Student: This site looks awkward. Part of it is a greasy helical face with valine, methionine, tryptophan and leucine, but charged side chains ring it, and the loops nearby are rich in proline or glycine. How does one small binder satisfy all that? The target is a flavodoxin family protein from Gammaproteobacteria, perhaps just one domain of it, and the binder is a nanobody.
Target sequence: MVIFSTISGTTRKVAQRVAERIGDSKILDARTAMTLVPNHDIRYVLLFCPTYGDEEAEEDFETLLISYDWSALSGTAFAFCELGIYTGYEDFGHGLVDMVRQTLTHHGLRELVPPLSVDTVPITDWAMVDVWADLVSSRLAETA
Starting nanobody, our first parent sequence: EVQLVESGGGLVQAGGSLRLSCVASGIDIGFSQLAWYRQPPGNERDWVATILRSYIKYADSVKGRFTVSRDNAKNTLYLQMNSLEPEDTATYYCWDRYQRIWGQGTLVTVSS

The predicted pose of the binder on its target:
Amino acid sequence: MVIFSTISGTTRKVAQRVAERIGDSKILDARTAMTLVPNHDIRYVLLFCPTYGDEEAEEDFETLLISYDWSALSGTAFAFCELGIYTGYEDFGHGLVDMVRQTLTHHGLRELVPPLSVDTVPITDWAMVDVWADLVSSRLAETA
Amino acid sequence: EVQLVESGGGLVQAGGSLRLSCVASGIDIGFSQLAWYRQPPGNERDWVATILRSYIKYADSVKGRFTVSRDNAKNTLYLQMNSLEPEDTATYYCWDRYQRIWGQGTLVTVSS
Repeated sequence: MVIFSTISGTTRKVAQRVAERIGDSKILDARTAMTLVPNHDIRYVLLFCPTYGDEEAEEDFETLLISYDWSALSGTAFAFCELGIYTGYEDFGHGLVDMVRQTLTHHGLRELVPPLSVDTVPITDWAMVDVWADLVSSRLAETA
Repeated sequence: EVQLVESGGGLVQAGGSLRLSCVASGIDIGFSQLAWYRQPPGNERDWVATILRSYIKYADSVKGRFTVSRDNAKNTLYLQMNSLEPEDTATYYCWDRYQRIWGQGTLVTVSS
């Protein structure tokens, strides 16, 4: 299951690229994902969210992270991709990654791979997205 | 605990070559987003290169002269620096994005 937060089309495009590359057709925005009843047929959750300059999550994504019944997905694998500007800004971008990882692990989900921080400005680093998607795919295959 | 240790710096003439090493412990570099940075004397750190699995990207100023590689068995990241120029003089650091840790750095001095 692939969940993306978007005010812009860039986050949707990155999530779609990863979903296509790993062979998953279940792509939901955060608002739609809030309506999904959690069940044990969900084998993994991939989350995509842009990081703004103040490191706050987009509102629909933050609502999902705080309010969704994540404990019903205890034992499920997850991975997180943040979008923004990270090359050369090593002192920024800590809050969203930490919040996602801490919240989901607190509810019993297991981190599948380290998070991705991908540059999308001035242009999306598709090569990095694809390599991360392949890493995700290989780790999912190891648990089959 | 996570630790990164750079080595291989030194004094070299312009046009020369050096190979830097970054030995990691507490992380598996095969899964990590790692980078090389450099800090020229009296200046801020500048990005040099990023590596994630087979993905490698270089700053324009070093492209074609510098090569990143790794040895997963030794948990070691390398920076091969060729055709060195005086403006390459800096302390070189390896960095792990998710642990947010730096190595101690290794000084490279390129003389005219």

Tutor: It has to bury nonpolar surface without stranding charge, and place polar groups where the target can answer them. In the starting model, CDR2 lies on the helical face, CDR3 reaches the proline loop, and framework aromatics lean on the glycine loop. Residue numbers simply count along each chain. Keep in mind that all the structures and binding outcomes we discuss are computed, not measured.

Student: Begin with CDR2. What does Ser54 to Pro do to the strength of the complex?

Tutor: It is predicted to weaken it greatly, so the parent sequence stays. Binder Ser54 only grazes target Val131, and with Pro54 the model finds no dependable placement. So little contact is at stake that the cause is probably the loop itself: proline's ring restricts the backbone.

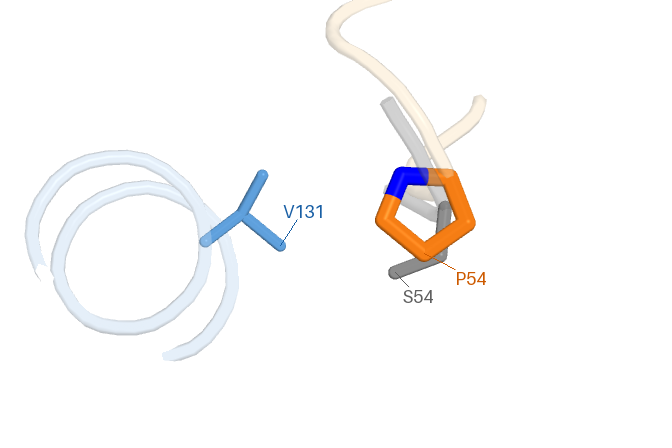
Ser54 to Pro beside target Val131, with the old side chain gray, the new one orange and the target's residues blue. Each close-up shows one of several predicted models, with close polar atoms joined by dashes; the description keeps to bonds found in a majority of the models.

Student: Now CDR3. If you tried Tyr98 to Phe in the binder, what outcome for binding would you anticipate?

Tutor: Essentially no change is predicted, and the replacement isn't kept. Tyr98 lies against target Pro114, Pro115 and Leu116 and hydrogen-bonds to the backbone of Pro115 and Ser117. Phe98 keeps only the Pro115 packing, while binder Gln33 gains a hydrogen bond to the backbone of Ser117. That new bond may offset part of the loss, which is an inference.

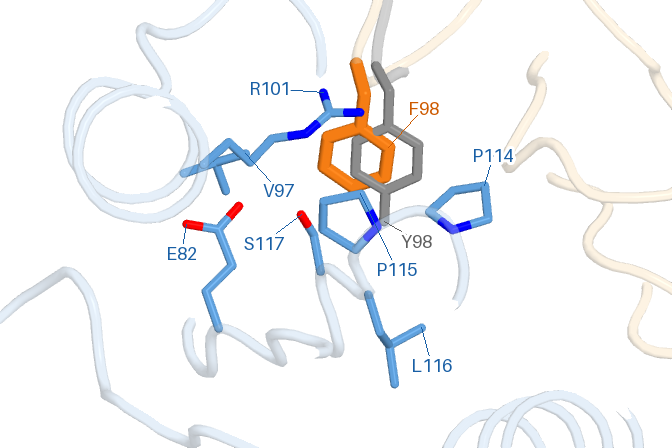
Tyr98 to Phe, shown with target residues including Pro114, Pro115, Leu116 and Ser117.

Student: If Leu52 to Ile went into the binder, would the complex with the target be more or less stable?

Tutor: Less stable, by prediction, so Leu52 remains. Both side chains make the same light contacts with target Leu116, Met128, Val131 and Trp132. Elsewhere, Gln33 gains a hydrogen bond to the backbone of Ser117 and Trp47 packs against Gly88, but Tyr37 loses its hydrogen bond to the Gly88 backbone. That loss may contribute, though the contacts don't settle the matter.

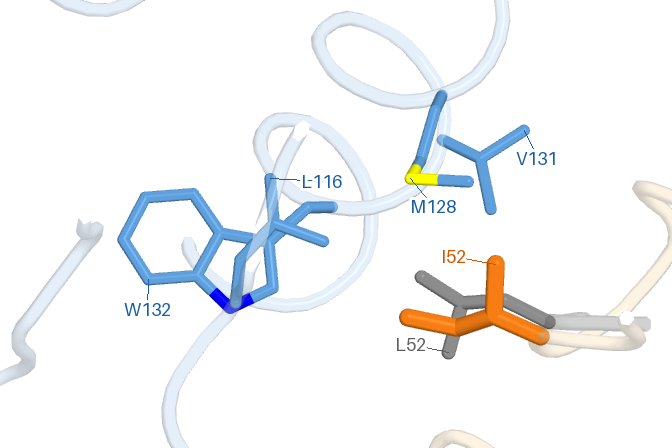
Leu52 to Ile, with target Leu116, Met128, Val131 and Trp132.

Student: What does Tyr55 to Ile do to the strength of the complex?

Tutor: It weakens it severely in the predictions, and the parent sequence is unchanged. Tyr55, in CDR2, hydrogen-bonds to target Asp125 and packs against Asp125, Ala127, Met128 and Val131. With Ile55 the model has no trustworthy placement, so there are no new contacts to compare. Isoleucine can't make the side-chain hydrogen bond, but this round alone can't show that its loss is the cause.

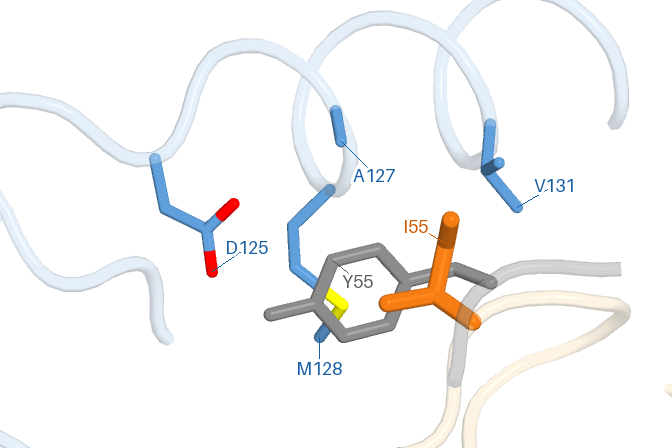
Tyr55 to Ile, with target Asp125, Ala127, Met128 and Val131.

Student: Back to the neighbouring leucine. If you tried Leu52 to Asp, what would you anticipate?

Tutor: A steep decline in predicted binding, so Leu52 stays again. Leucine lightly touches Leu116, Met128, Val131 and Trp132 on the target, whereas Asp52 leaves the model without a reliable arrangement. The likely reason is charge: aspartate is poorly suited to such nonpolar surroundings.

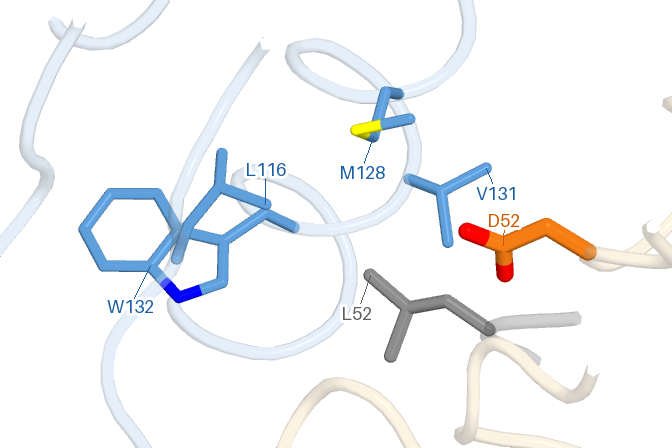
Leu52 to Asp, with target Leu116, Met128, Val131 and Trp132.

Student: Would Tyr55 to His make the complex more or less stable?

Tutor: Much less stable, according to the predictions, and Tyr55 is retained. Yet His55 keeps every listed contact: the hydrogen bond to Asp125 and the packing on Asp125, Ala127, Met128 and Val131. Other binder residues even gain some: Gln33 bonds to the Ser117 backbone, Leu52 packs on Met128, and Lys57 hydrogen-bonds to Thr87. The contacts don't explain this result.

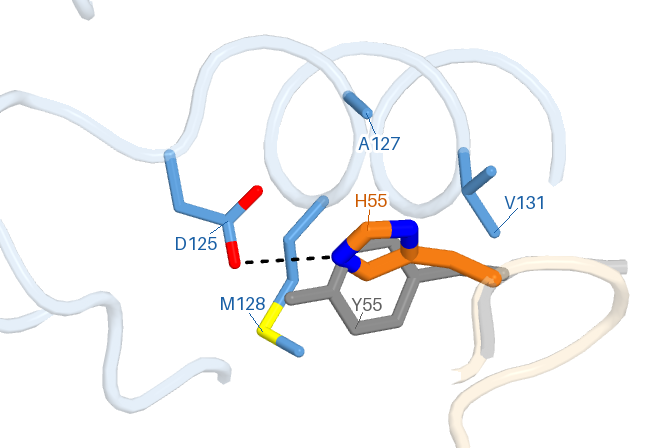
Tyr55 to His, with target Asp125, Ala127, Met128 and Val131.

Student: So a contact list can mislead. What does Tyr55 to Asp do to the strength of the complex?

Tutor: It is predicted to weaken it by a wide margin, so this replacement isn't carried forward either. Tyr55's hydrogen bond to Asp125 and its packing give way to a model with no dependable placement. Asp55 would bring a negative charge to a spot where the target already has Asp125, and repulsion is a reasonable inference.

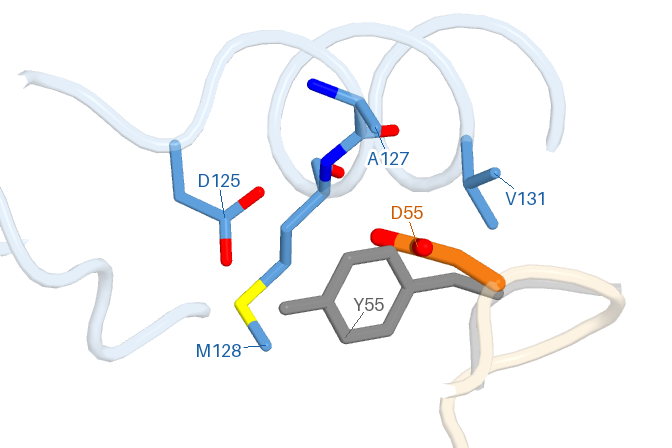
Tyr55 to Asp, with the variant laid onto the earlier design's pose, near target Asp125, Ala127, Met128 and Val131.

Student: Arg53 sits in the same loop. If you tried Arg53 to Gly, what outcome would you anticipate?

Tutor: An improvement is predicted, and Gly53 joins the parent sequence. Arg53 packs against target Val131 and Leu135, while Gly53 merely brushes them. In exchange, Phe31 reaches Val113, Gln33 hydrogen-bonds to the Ser117 backbone, and Leu52 packs on Leu135. Perhaps removing a long, charged side chain lets its neighbours settle closer to this greasy patch.

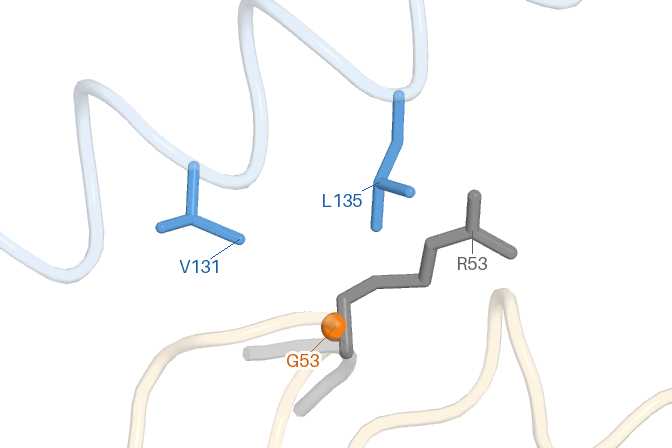
Arg53 to Gly, with target Val131 and Leu135.

Student: With Gly53 in place, would Arg97 to Gln make the complex more or less stable?

Tutor: More stable, the predictions say, so Gln97 is carried forward too. In this parent sequence, Arg97 in CDR3 packs on target Tyr86 and hydrogen-bonds to its backbone. Gln97 packs on Ser117 instead, as Gln33 now does, while binder Arg100 loses its salt bridge with Asp98. A neutral, shorter side chain may suit the small, polar Ser117 better, but the lost contacts leave the gain only partly explained.

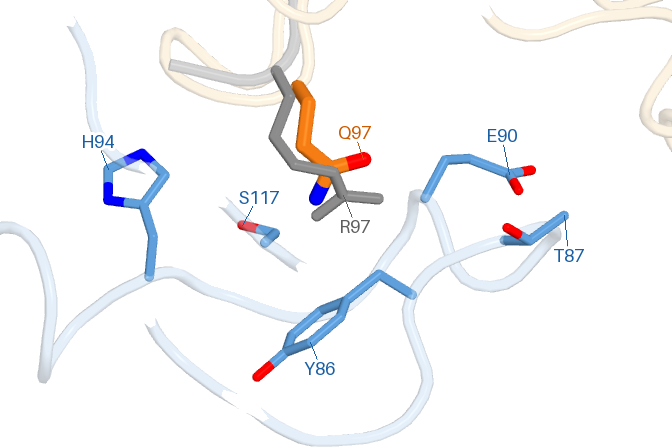
Arg97 to Gln, shown with target residues including Tyr86, Glu90 and Ser117.

Student: Does Gly53 still matter now? What does putting arginine back, Gly53 to Arg, do to the strength of the complex?

Tutor: It is predicted to weaken it, so Gly53 stays. Arg53 regains its packing on Val131 and Leu135. But Asp28 loses a salt bridge with target Arg139, Phe31 leaves Val113, and Leu52 no longer packs on Leu135. This fits the idea that arginine's bulk gets in its neighbours' way.

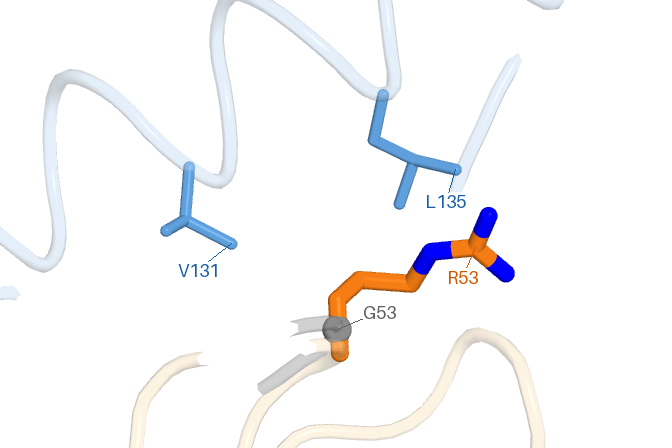
Gly53 to Arg, with target Val131 and Leu135.

Student: If you tried Tyr98 to Ala in this parent sequence, what would you anticipate?

Tutor: Better binding is predicted, and Ala98 becomes part of the parent sequence. Here Tyr98 packs on target Val97, Arg101 and Pro115 and hydrogen-bonds to Arg101. Ala98 keeps only the Pro115 contact. Since phenylalanine, which also lacks the hydroxyl, made little difference earlier, small size may be what helps, though that round used an earlier parent sequence.

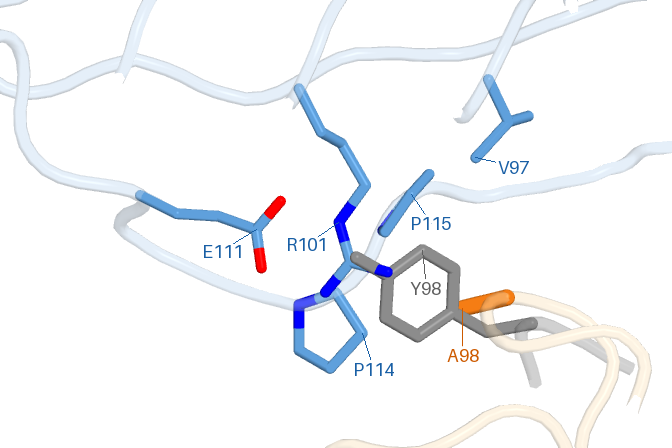
Tyr98 to Ala, shown with target residues including Val97, Arg101 and Pro115.

Student: On to CDR1. Would Phe31 to Met make the complex more or less stable?

Tutor: About equally stable, by prediction, so Phe31 stays. Both side chains pack on target Val113, Pro114, Leu135 and Arg139. With Met31, Asp28 loses its salt bridge with Arg139 and Gln33 its packing on Ser117, yet the ranking hardly moves. Methionine is also large and nonpolar, which may be enough here.

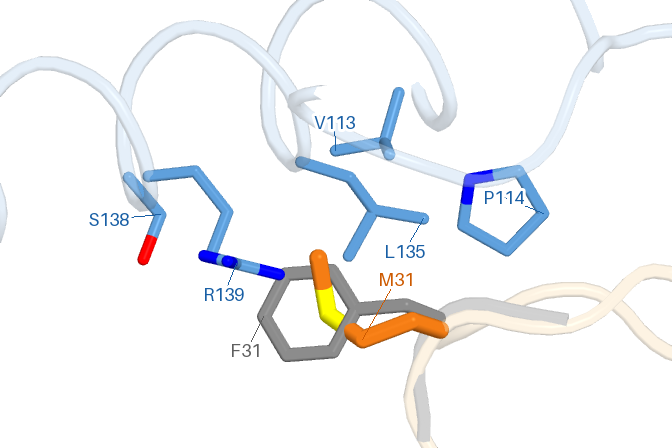
Phe31 to Met, shown with target residues including Val113, Pro114, Leu135 and Arg139.

Student: What does Ser54 to Ala do to the strength of the complex?

Tutor: Nothing notable, as far as the predictions show, and Ser54 is kept. Serine and alanine each just skim Val131. The hydroxyl has no listed partner on the target, so losing it probably costs little.

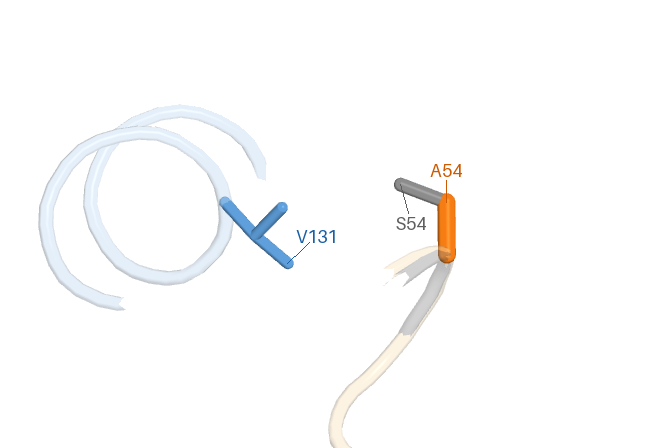
Ser54 to Ala, with target Val131.

Student: If you tried Phe31 to Tyr in the binder, what outcome would you anticipate?

Tutor: Essentially no change in predicted binding, so the parent sequence holds. Tyr31 keeps the packing on Val113, Pro114, Leu135 and Arg139 and adds hydrogen bonds to target Ser138 and Glu142. Those bonds bring no visible benefit, possibly because the hydroxyl must give up water to form them.

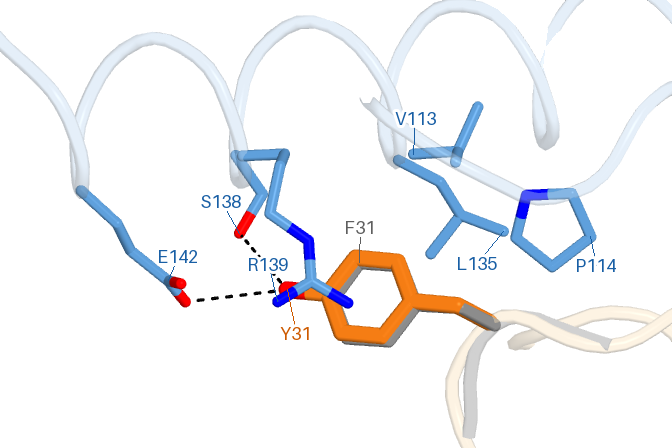
Phe31 to Tyr, shown with target residues including Leu135, Ser138, Arg139 and Glu142.

Student: And would Phe31 to Leu leave the complex more or less stable?

Tutor: About as stable as before, the model suggests, and Phe31 remains. Leu31 packs only on Pro114 and Arg139, giving up Val113 and Leu135, and the salt bridge between Asp28 and Arg139 disappears. Leucine is still nonpolar, which may be what counts, but the contacts don't show why these losses cost so little.

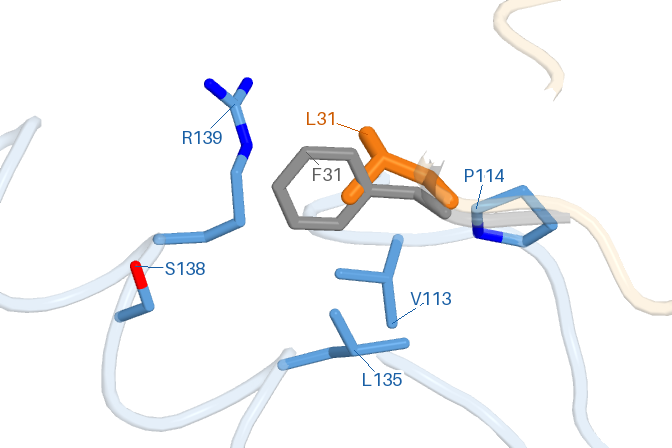
Phe31 to Leu, shown with target residues including Val113, Pro114, Leu135 and Arg139.

Student: Let's return to Tyr55. What does Tyr55 to Leu do to the strength of the complex?

Tutor: Nothing notable is predicted, and Tyr55 stays. Leu55 gives up the hydrogen bond to Asp125 but still packs on Ala127, Met128 and Val131. Leu52 adds packing on Met128 and Val131, and Lys57 packs on Asp125, while Gln33 loses its packing on Ser117. Nonpolar contact may make up for the missing bond. Isoleucine fared far worse, but in the starting sequence, so side-chain shape and background can't be separated.

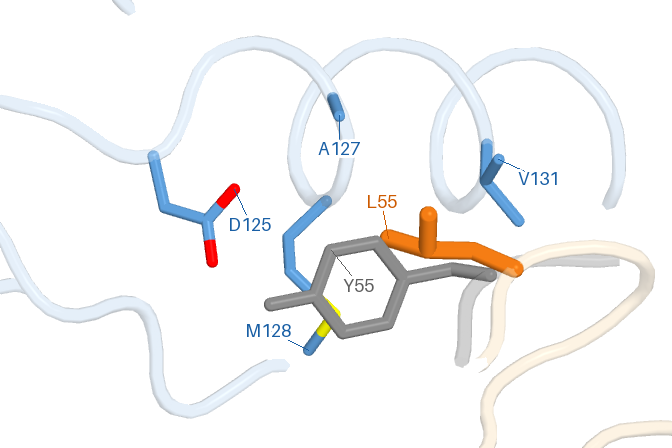
Tyr55 to Leu, with target Asp125, Ala127, Met128 and Val131.

Student: Which sequence do we end up with?

Tutor: The one carrying Arg53 to Gly, Arg97 to Gln and Tyr98 to Ala. It is predicted to bind far better than the starting nanobody, with a confidently modelled interface.
Final sequence: EVQLVESGGGLVQAGGSLRLSCVASGIDIGFSQLAWYRQPPGNERDWVATILGSYIKYADSVKGRFTVSRDNAKNTLYLQMNSLEPEDTATYYCWDQAQRIWGQGTLVTVSS

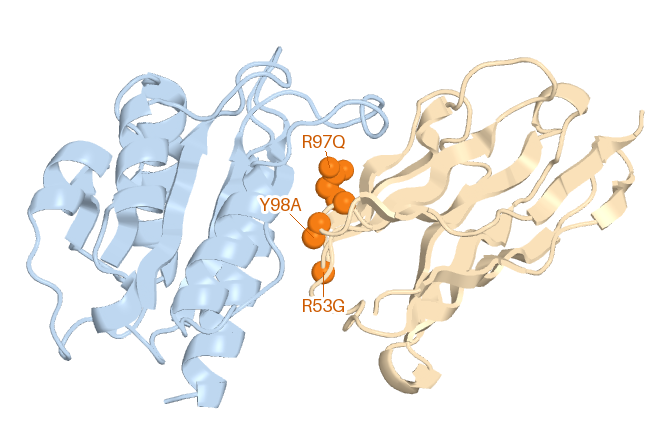
The whole final complex, with the target pale blue, the binder pale orange, and the side chains that differ from the start as orange spheres.

Student: So what does this target want from a binder?

Tutor: On the helical face, the predictions favor a nonpolar residue at 52, with leucine preferred over isoleucine and aspartate strongly disfavored. At 55, keep tyrosine; leucine looks tolerable in the final background, while aspartate, histidine and isoleucine all did badly in the starting one. At 53, choose glycine over arginine, a preference that holds in both directions. At 54, serine or alanine will do, but avoid proline.

Student: And the other loops?

Tutor: Position 31 accepts large nonpolar or aromatic side chains: phenylalanine, methionine, leucine and tyrosine rank alike. In CDR3, the predictions favor neutral glutamine over arginine at 97, near Ser117, and small alanine over tyrosine at 98, against Pro115. The final model also has Asp28 paired with Arg139, Gln33 bonded to the Ser117 backbone, Tyr37 bonded to Glu90 and the Gly88 backbone, Trp47 on Thr87, and Trp95 and Trp102 against Glu90. None of those six was varied, so keeping them is sensible caution, not a tested lesson.

Student: Then more contacts don't always mean a better design.

Tutor: Not in these predictions. Glycine at 53 and alanine at 98 touch less of the target themselves, yet both are favored, while histidine at 55 keeps every contact and ranks far lower. Judge a replacement by how the whole interface settles around it, and let an experiment decide whether anything truly binds.